The target is a type III chaperone from Vibrio.

Target sequence: MANGFITSLLTDFASRCQLEPLVFDEDDCCHLLVEQNTAITIRAQEDRVTLIGLISGNKPSADILHQHMKDALTQGSPAVCWEEETGYIGFIHLPQQLLTASFFDESFANFIEWLKSANTQEVTNKTTEVPETNTTHFSTLRV

Starting binder sequence: MRRIRIAPVDLDDGAPVRESVYLADPSGPAGLSDEERRALARLPADPEKVAAARRQFRRVRRLFRRRR

In silico complex, binder last:
């Protein structure tokens, strides 16, 4: 499934990371554990590479899914979906037409940070409801 | 932009993850020192974290294998 350009992209990425050459498996995936805490899958498709990670937590509400969809539309952030057997999925497509080494490396790093942020937000959202009015988001100009 | 640990994970046999290595910043100081490389090459990734990551990767793999 992976064409020569995308195969070379992965091999060159591995070289920049001082890894042994990386290859896509029989499902066109390469699975990387980053910083011992962030699981990223790189998946090759015919005309793109997709970065995939799982967000911990329960099934998101429709409102949460809609907000992510709007963020992807307006800000280019990763998209999300819920799949019953897989769970809460975050992903971003990287079209081959845009794939330079620097664009891939930047996109990879940004996706890791986004995924970490999404996982932290899940932990925060598990904190119960009532105290949110004492958050300091709008009136924290006191010193 | 610093050094990032990346460990490729193989799903097909449950073997321990191969060695962890750092990502060098292309615009910054070159790679790892010899001592850093030796230390990382001899220390496996945390088995519990690798096992957790493998479970996640298997779920992702299943997503793509369910098509007929």
């Amino acid at each position: 499934m992976a064409n020569g350009f995308i195969t070379s992209l992965l091999t060159d990425f591995a070289s920049r990371c001082q890894l042994e050459p990386l290859v896509f498996d029989e499902d066109d995936c390469c699975h990387l554990l980053v910083e011992q805490n962030t699981a990223i899958t790189i998946r090759a498709q015919e005309d793109r590479v997709t970065l995939i990670g799982l967000i911990s937590g329960n099934k998101p509400s429709a409102d949460i899914l809609h907000q992510h969809m709007k963020d992807a539309l307006t800000q280019g952030s990763p998209a999300v979906c819920w799949e019953e057997e897989t769970g809460y999925i975050g992903f971003i497509h990287l079209p081959q037409q845009l794939l330079t080494a620097s664009f891939f490396d930047e996109s990879f790093a940004n996706f890791i940070e986004w995924l970490k942020s999404a996982n932290t937000q899940e932990v925060t959202n598990k904190t119960t409801e009532v105290p949110e009015t004492n958050t300091t988001h709008f009136s924290t100009l006191r010193v | 932009m610093r050094r990032i640990r990346i460990a490729p994970v193989d799903l097909d046999d449950g073997a321990p993850v191969r060695e962890s290595v750092y990502l060098a910043d292309p615009s910054g100081p070159a790679g790892l020192s010899d001592e850093e490389r030796r230390a990382l090459a001899r220390l496996p990734a945390d088995p519990e974290k690798v096992a957790a990551a493998r479970r996640q990767f298997r779920r992702v793999r299943r997503l793509f294998r369910r098509r007929r």

Every complex described here was modeled, and every binding outcome is a prediction from those models rather than a measurement.

Trial 1 applied Val21Tyr + Arg65Phe to the starting binder, the first baseline. Val21 had packed against target Gln18 and Leu19, while Arg65, in the binder's second helix, formed salt bridges with target Glu26 and Asp27. The variant was a poorer predicted binder. Tyr21 found no stable contact, and Phe65 only grazed target Arg43. Losing the charge pairing probably hurt, though either substitution could have been responsible.

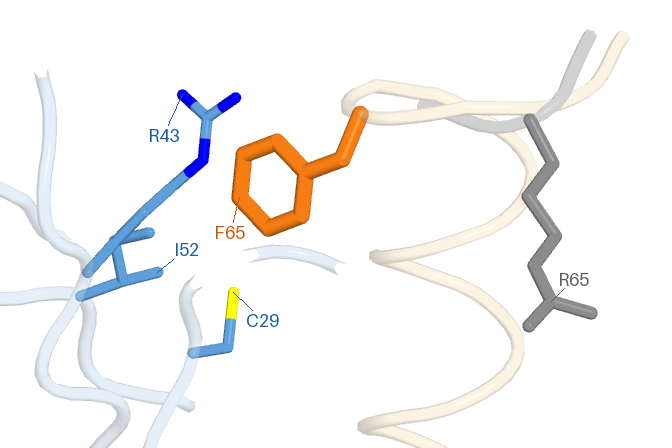
Arg65Phe near target Cys29, Arg43 and Ile52, with the old binder overlaid on the new pose (old side chain gray, new orange, target residues blue). Here and below, any dashes link polar atoms that lie close in one sampled model; a bond that most other predictions lack is treated as absent in the text.

Trial 2 tested Ile4Asn + Pro8His + Leu23Arg. In the binder's first strand, Ile4 had touched target Glu35, and Pro8 target Leu19, Leu22 and Leu32; Leu23, in a loop, met target Cys17. The result was a comparable predicted binder, and the baseline stood. His8 retained two of the leucines, but Asn4 and Arg23 contributed little. New packing by binder Ile6 on target Phe13 and Val34 may have compensated.

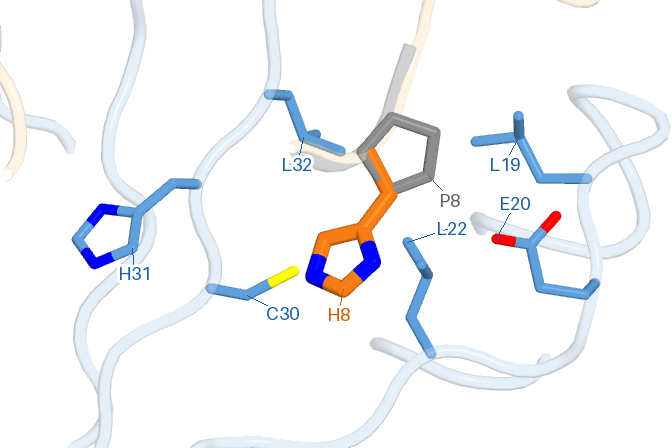
Pro8His beside target Leu19, Leu22 and Leu32.

Trial 3 combined Arg5Gln + Ala53Ile + Phe64Leu. Arg5 had paired its backbone with target Glu35, Ala53 touched target Leu33, and Phe64 lay against target Cys29, Arg43 and Ile52. These substitutions gave a poorer predicted binder. Gln5 and Ile53 preserved the old contacts, but Leu64 lost Cys29, and binder Val60 lost target Thr41 and Ile52, suggesting a less snugly seated helix.

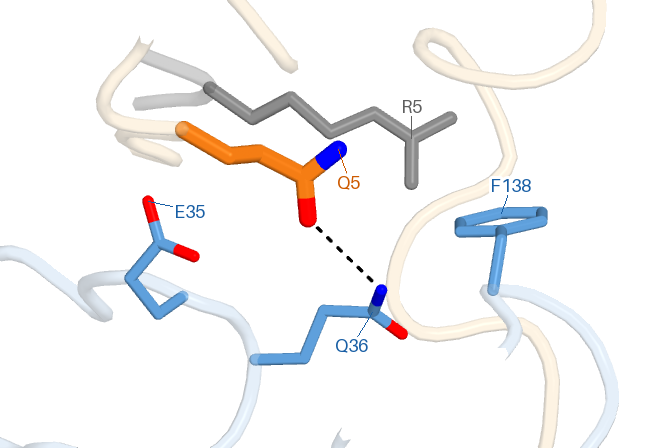
Arg5Gln with target Glu35, Gln36 and Phe138.

In trial 4, Arg59Ala + Arg66Phe replaced two helix arginines. Arg59 had packed on target Leu54 and Thr86, and Arg66 formed salt bridges with target Glu83 and Glu85. The variant was neither a better nor a poorer predicted binder and was set aside. Ala59 made a backbone hydrogen bond to Thr86, while Phe66 had no lasting partner. The lost salt bridges apparently mattered little, as is common for solvent-exposed pairs.

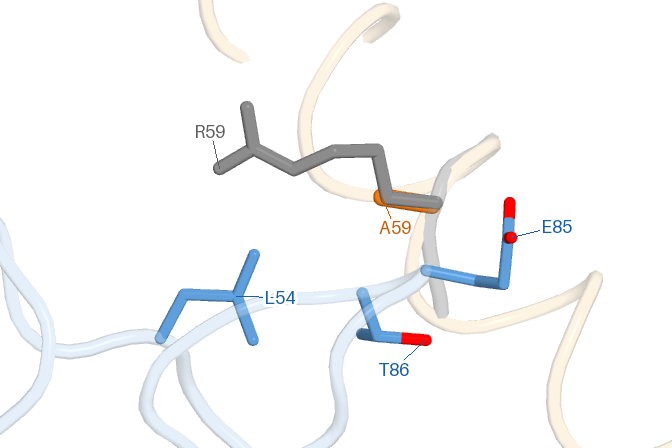
Arg59Ala near target Leu54, Glu85 and Thr86.

Trial 5 introduced Ile4Tyr + Tyr22Phe. Ile4 had rested on target Glu35, and Tyr22, in the second strand, only brushed target Cys17 and Gln18. A better predicted binder resulted and became the baseline. Tyr4 packed against target Val34, Ala109, Ile112 and Glu113, also hydrogen bonding to Glu113. Phe22 settled among target Phe13, Cys17, Asp105, Phe108, Ala109 and Ile112. Removing the hydroxyl plausibly let this ring enter a largely nonpolar patch, although the two substitutions shared the credit.

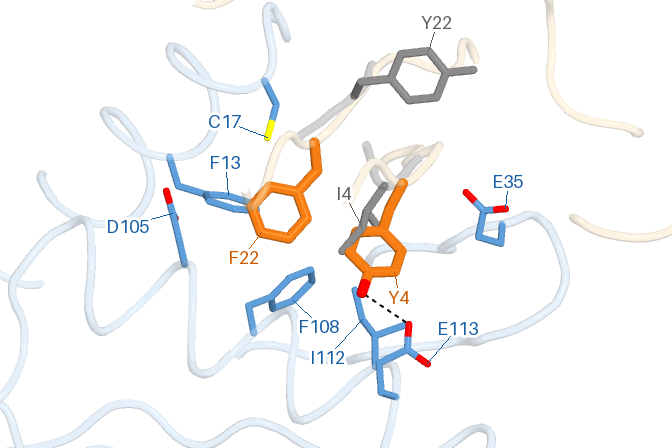
Tyr22Phe + Ile4Tyr near target Phe13, Phe108, Ile112 and Glu113, with the old binder overlaid on the new pose.

Trial 6 made the substitutions Arg5Trp + Phe22Lys + Arg61Tyr. Arg5 had bonded to target Glu35, Phe22 occupied the patch around target Phe13 and Phe108, and Arg61 touched target Asp27. This was a far poorer predicted binder. Trp5 and Tyr61 kept their partners, but Lys22 left the patch and merely skimmed target Leu19. The cost of burying a charge among nonpolar residues made Lys22 the likeliest cause.

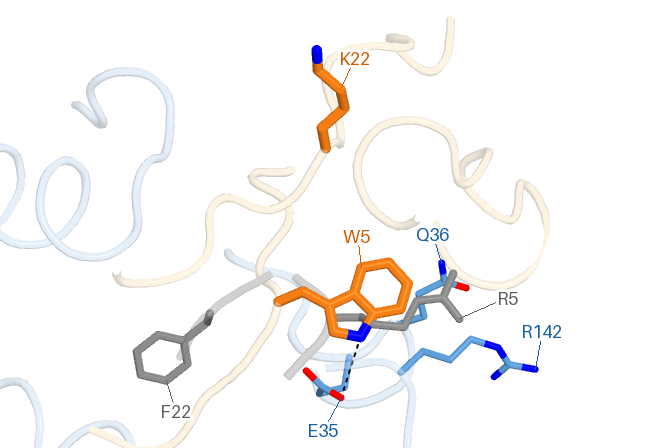
Phe22Lys + Arg5Trp with target Glu35, Gln36 and Arg142, the old binder overlaid on the new pose.

Trial 7 altered the first strand with Ile6Leu + Pro8Tyr. Ile6 had contacted target Phe13, Leu32, Val34 and Phe108, and Pro8 target Leu19 and Leu22. The pair produced a poorer predicted binder. Leu6 exchanged Phe13 and Leu32 for target Cys17, while Tyr8 shifted to target Cys30 and Leu32. Isoleucine's branching may have suited both strand and pocket better, or tyrosine may have fitted awkwardly.

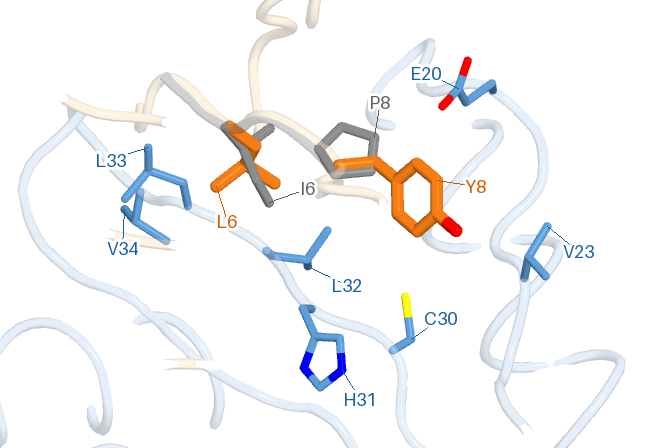
Ile6Leu + Pro8Tyr beside target Cys30, His31, Leu32 and Val34.

Trial 8 examined Asp46Val + Phe64Met. The loop residue Asp46 had lightly touched target Gln36, and Phe64 packed on target Cys29, Arg43 and Ile52. An equivalent predicted binder emerged, leaving the baseline in place. Val46 made a backbone hydrogen bond to Gln36. Met64 kept Arg43 and Ile52 but lost Cys29, just as leucine had, so that loss alone was unlikely to explain trial 3.

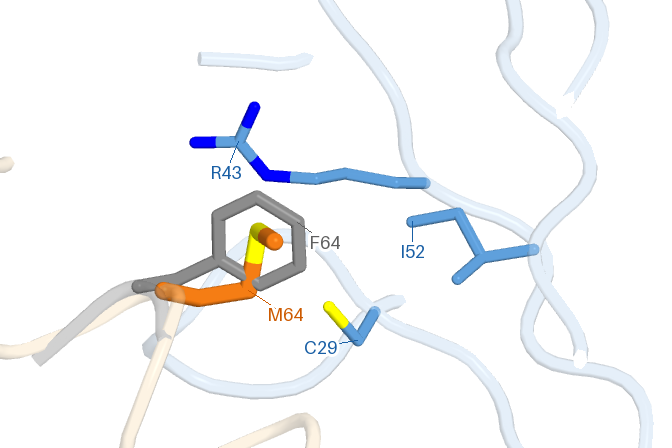
Phe64Met against target Cys29, Arg43 and Ile52.

Trial 9, Leu23Phe + Ala45Val, changed two loop residues that had no persistent target contacts. The variant proved a better predicted binder, and both substitutions entered the baseline. Val45 reached target Gln36, and binder Arg5 gained a salt bridge with target Glu35. Valine's extra bulk may have helped at the interface edge; Phe23 still lacked a partner, so the contacts revealed no role for it.

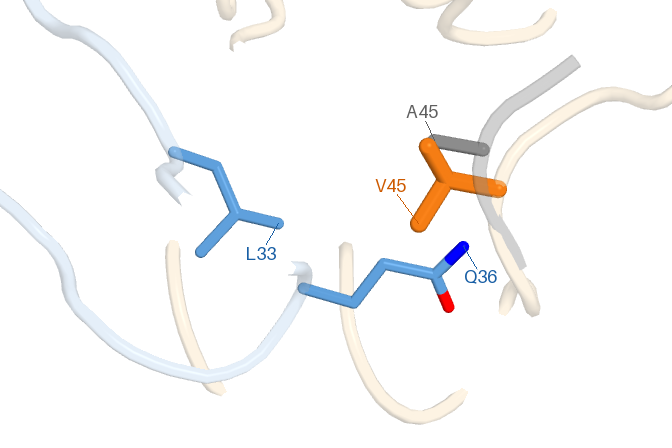
Ala45Val near target Leu33 and Gln36.

Trial 10 paired Pro44Arg + Val60Ile. Pro44, in a loop, had no regular partner, whereas the helix residue Val60 sat on target Thr41, Ile52 and Leu54. The outcome was a similar predicted binder, which was not adopted. Arg44 only grazed target Gln36, and Ile60 met the same residues as valine, suggesting room for an extra carbon but little reward.

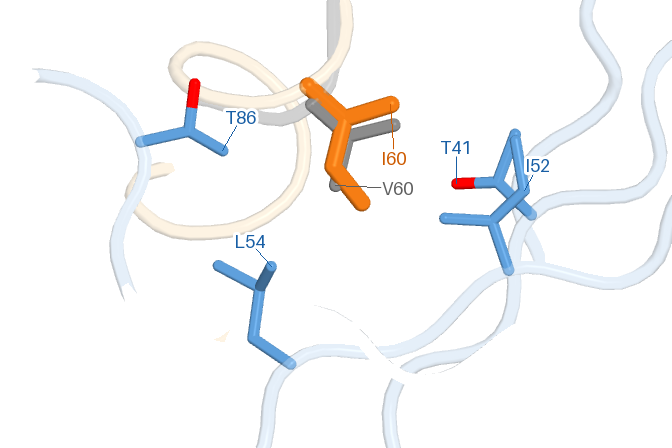
Val60Ile with target Thr41, Ile52, Leu54 and Thr86.

Trial 11 placed Gln56Pro + Phe57Leu + Val60Ile in the second helix. Gln56 had touched target Ala39 and Leu54, Phe57 spanned target His31, Leu32, Ala39 and Ile40, and Val60 covered target Thr41, Ile52 and Leu54. Together they made a poorer predicted binder. Pro56 lost Ala39, Leu57 lost Leu32 and Ile40, and Ile60 held its contacts. Since isoleucine had been tolerated, helix distortion by proline or underfilling by leucine seemed more likely causes.

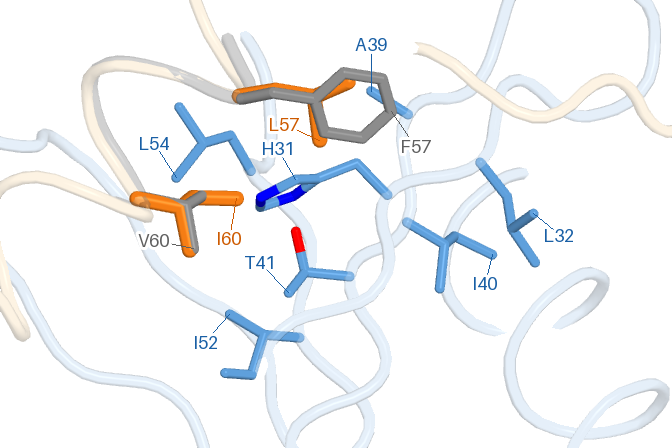
Phe57Leu + Val60Ile near target His31, Ala39, Ile40, Thr41, Ile52 and Leu54.

Trial 12 added acidic side chains through Pro8Glu + Ala24Asp. Pro8 had packed on target Leu19, Leu22 and Leu32, while Ala24, in a loop, brushed target Asp105, Glu106 and Ala109. The variant was about as good a predicted binder as the baseline, which was retained. Glu8 kept only Leu22, and Asp24 packed on Ala109. As with histidine earlier, proline's full set of leucine contacts appeared dispensable.

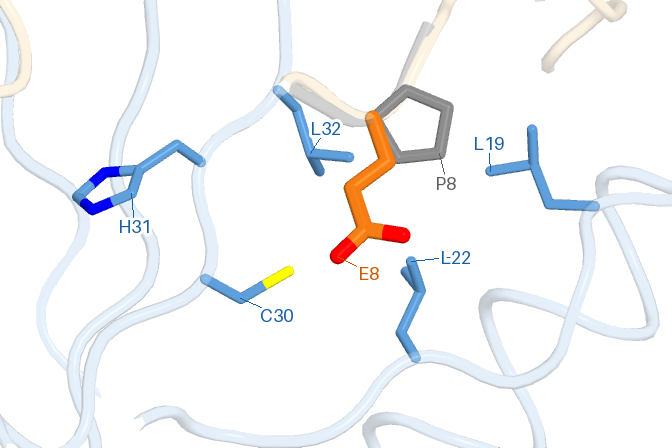
Pro8Glu beside target Leu19, Leu22 and Leu32.

Trial 13 brought together Asp13Ser + Ala24Pro + Val60Ile. Asp13, in a loop, had no stable contact, Ala24 lay loosely near target Asp105, Glu106 and Ala109, and Val60 packed on target Thr41, Ile52 and Leu54. The combination was a better predicted binder and became the baseline. Pro24 packed on Ala109, Ile60 kept valine's partners, and Ser13 remained free. Proline may have stiffened the loop, and removing a negative charge may have suited this acidic target, but neither effect was isolated.

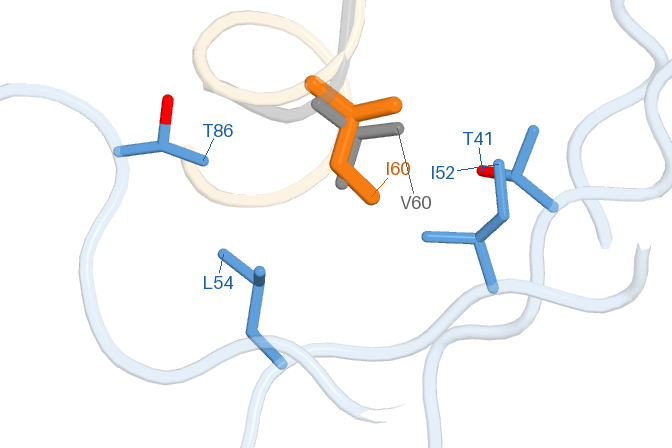
Val60Ile against target Thr41, Ile52, Leu54 and Thr86.

Trial 14 tested Val9Phe + Pro24Ile + Leu32Ser, all in loops. Val9 had paired its backbone with target His31, Pro24 touched target Ala109, and binder Leu32 made a backbone hydrogen bond to target Gln18. A much poorer predicted binder resulted. Phe9 added packing on His31, Ile24 moved onto target Phe13 and Phe108, and Ser32 lost Gln18. Binder Ile6 also lost Phe13, and binder Ser20 lost target Cys17 and Leu19, hinting that Ile24 had disrupted the existing packing.

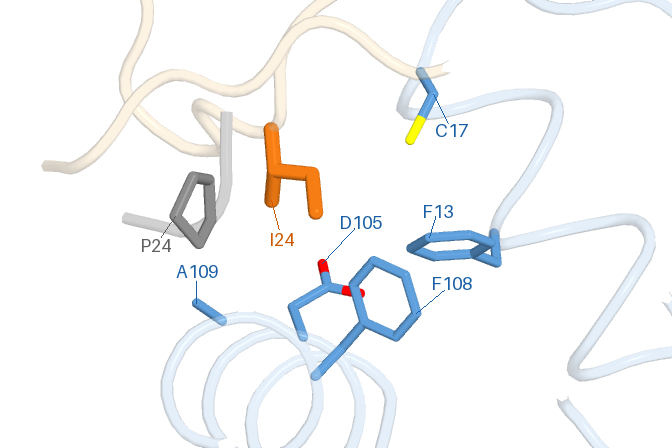
Pro24Ile near target Phe13, Cys17, Asp105, Phe108 and Ala109.

In trial 15, the substitutions were Arg3Gln + Leu32Tyr. Arg3 had grazed target Glu35, and binder Leu32 bonded through its backbone to target Gln18. This variant was a poorer predicted binder than the baseline. Gln3 still grazed Glu35, but Tyr32, like serine before it, lost Gln18. Leucine may have held this loop in position, although the lost positive charge could also have mattered.

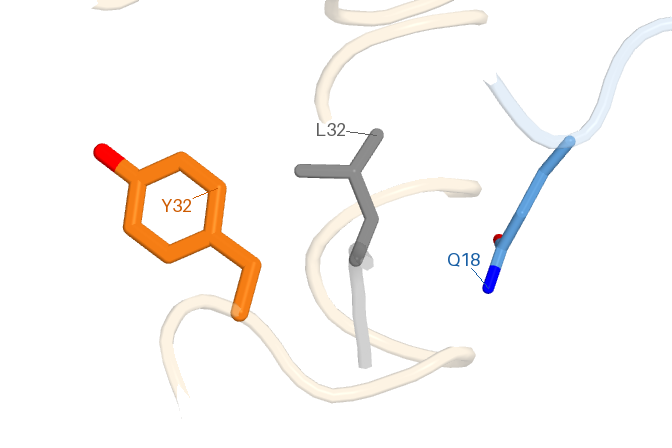
Binder Leu32Tyr with target Gln18.

Trial 16 combined Val9Phe + Ser33Tyr. Val9 had shared backbone hydrogen bonding with target His31, while Ser33, in a loop, had no consistent partner. The two substitutions yielded a poorer predicted binder. Phe9 kept the backbone pairing and packed on target His31 and Leu33, whereas Tyr33 found no contact. Binder Tyr4 lost target Val34, so the added bulk may have nudged the strand, but the contacts gave no clear explanation.

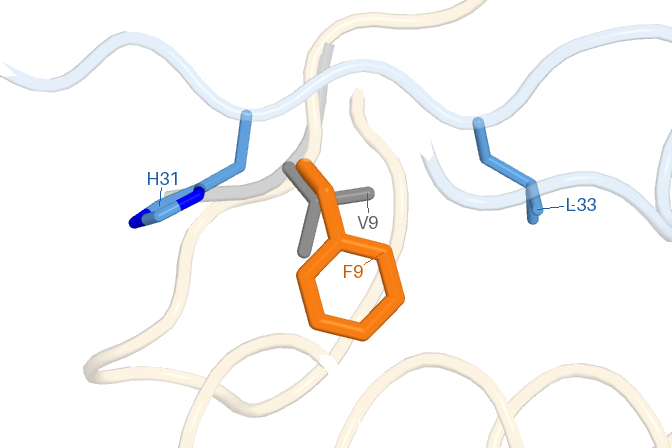
Val9Phe beside target His31 and Leu33.

The best design was the baseline from trial 13, carrying Ile4Tyr + Asp13Ser + Tyr22Phe + Leu23Phe + Ala24Pro + Ala45Val + Val60Ile. It was a far better predicted binder than the starting design, with a confidently modeled interface.

Final binder sequence: MRRYRIAPVDLDSGAPVRESVFFPDPSGPAGLSDEERRALARLPVDPEKVAAARRQFRRIRRLFRRRR

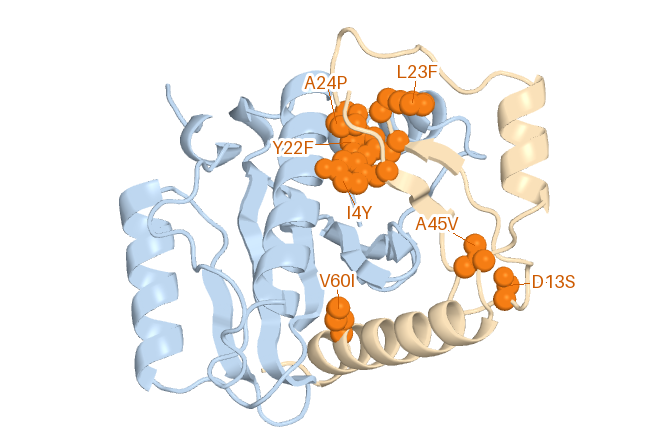
The final complex, with the target pale blue, the binder pale orange and side chains differing from the start as orange spheres.

The predictions favored a binder whose backbone at positions 5, 7 and 9 paired with target Glu35, Leu33 and His31. Alongside that pairing, binder Ile6 and Phe22 filled the nonpolar patch around target Phe13 and Phe108, and Tyr4 combined ring packing with a hydrogen bond to target Glu113. The favored helix offered an aromatic ring at position 57, valine or isoleucine at 60, and phenylalanine or methionine at 64, with Arg65 facing target Glu26 and Asp27. The favored loops had Pro24, Leu32 and Val45, while the arginines at binder positions 59 and 66 appeared replaceable.

Although substitutions were always tested in groups, the predictions argued against a charge at binder position 22, bulky rings at 8 or 9, isoleucine at 24, proline within the helix, and a smaller side chain at 57.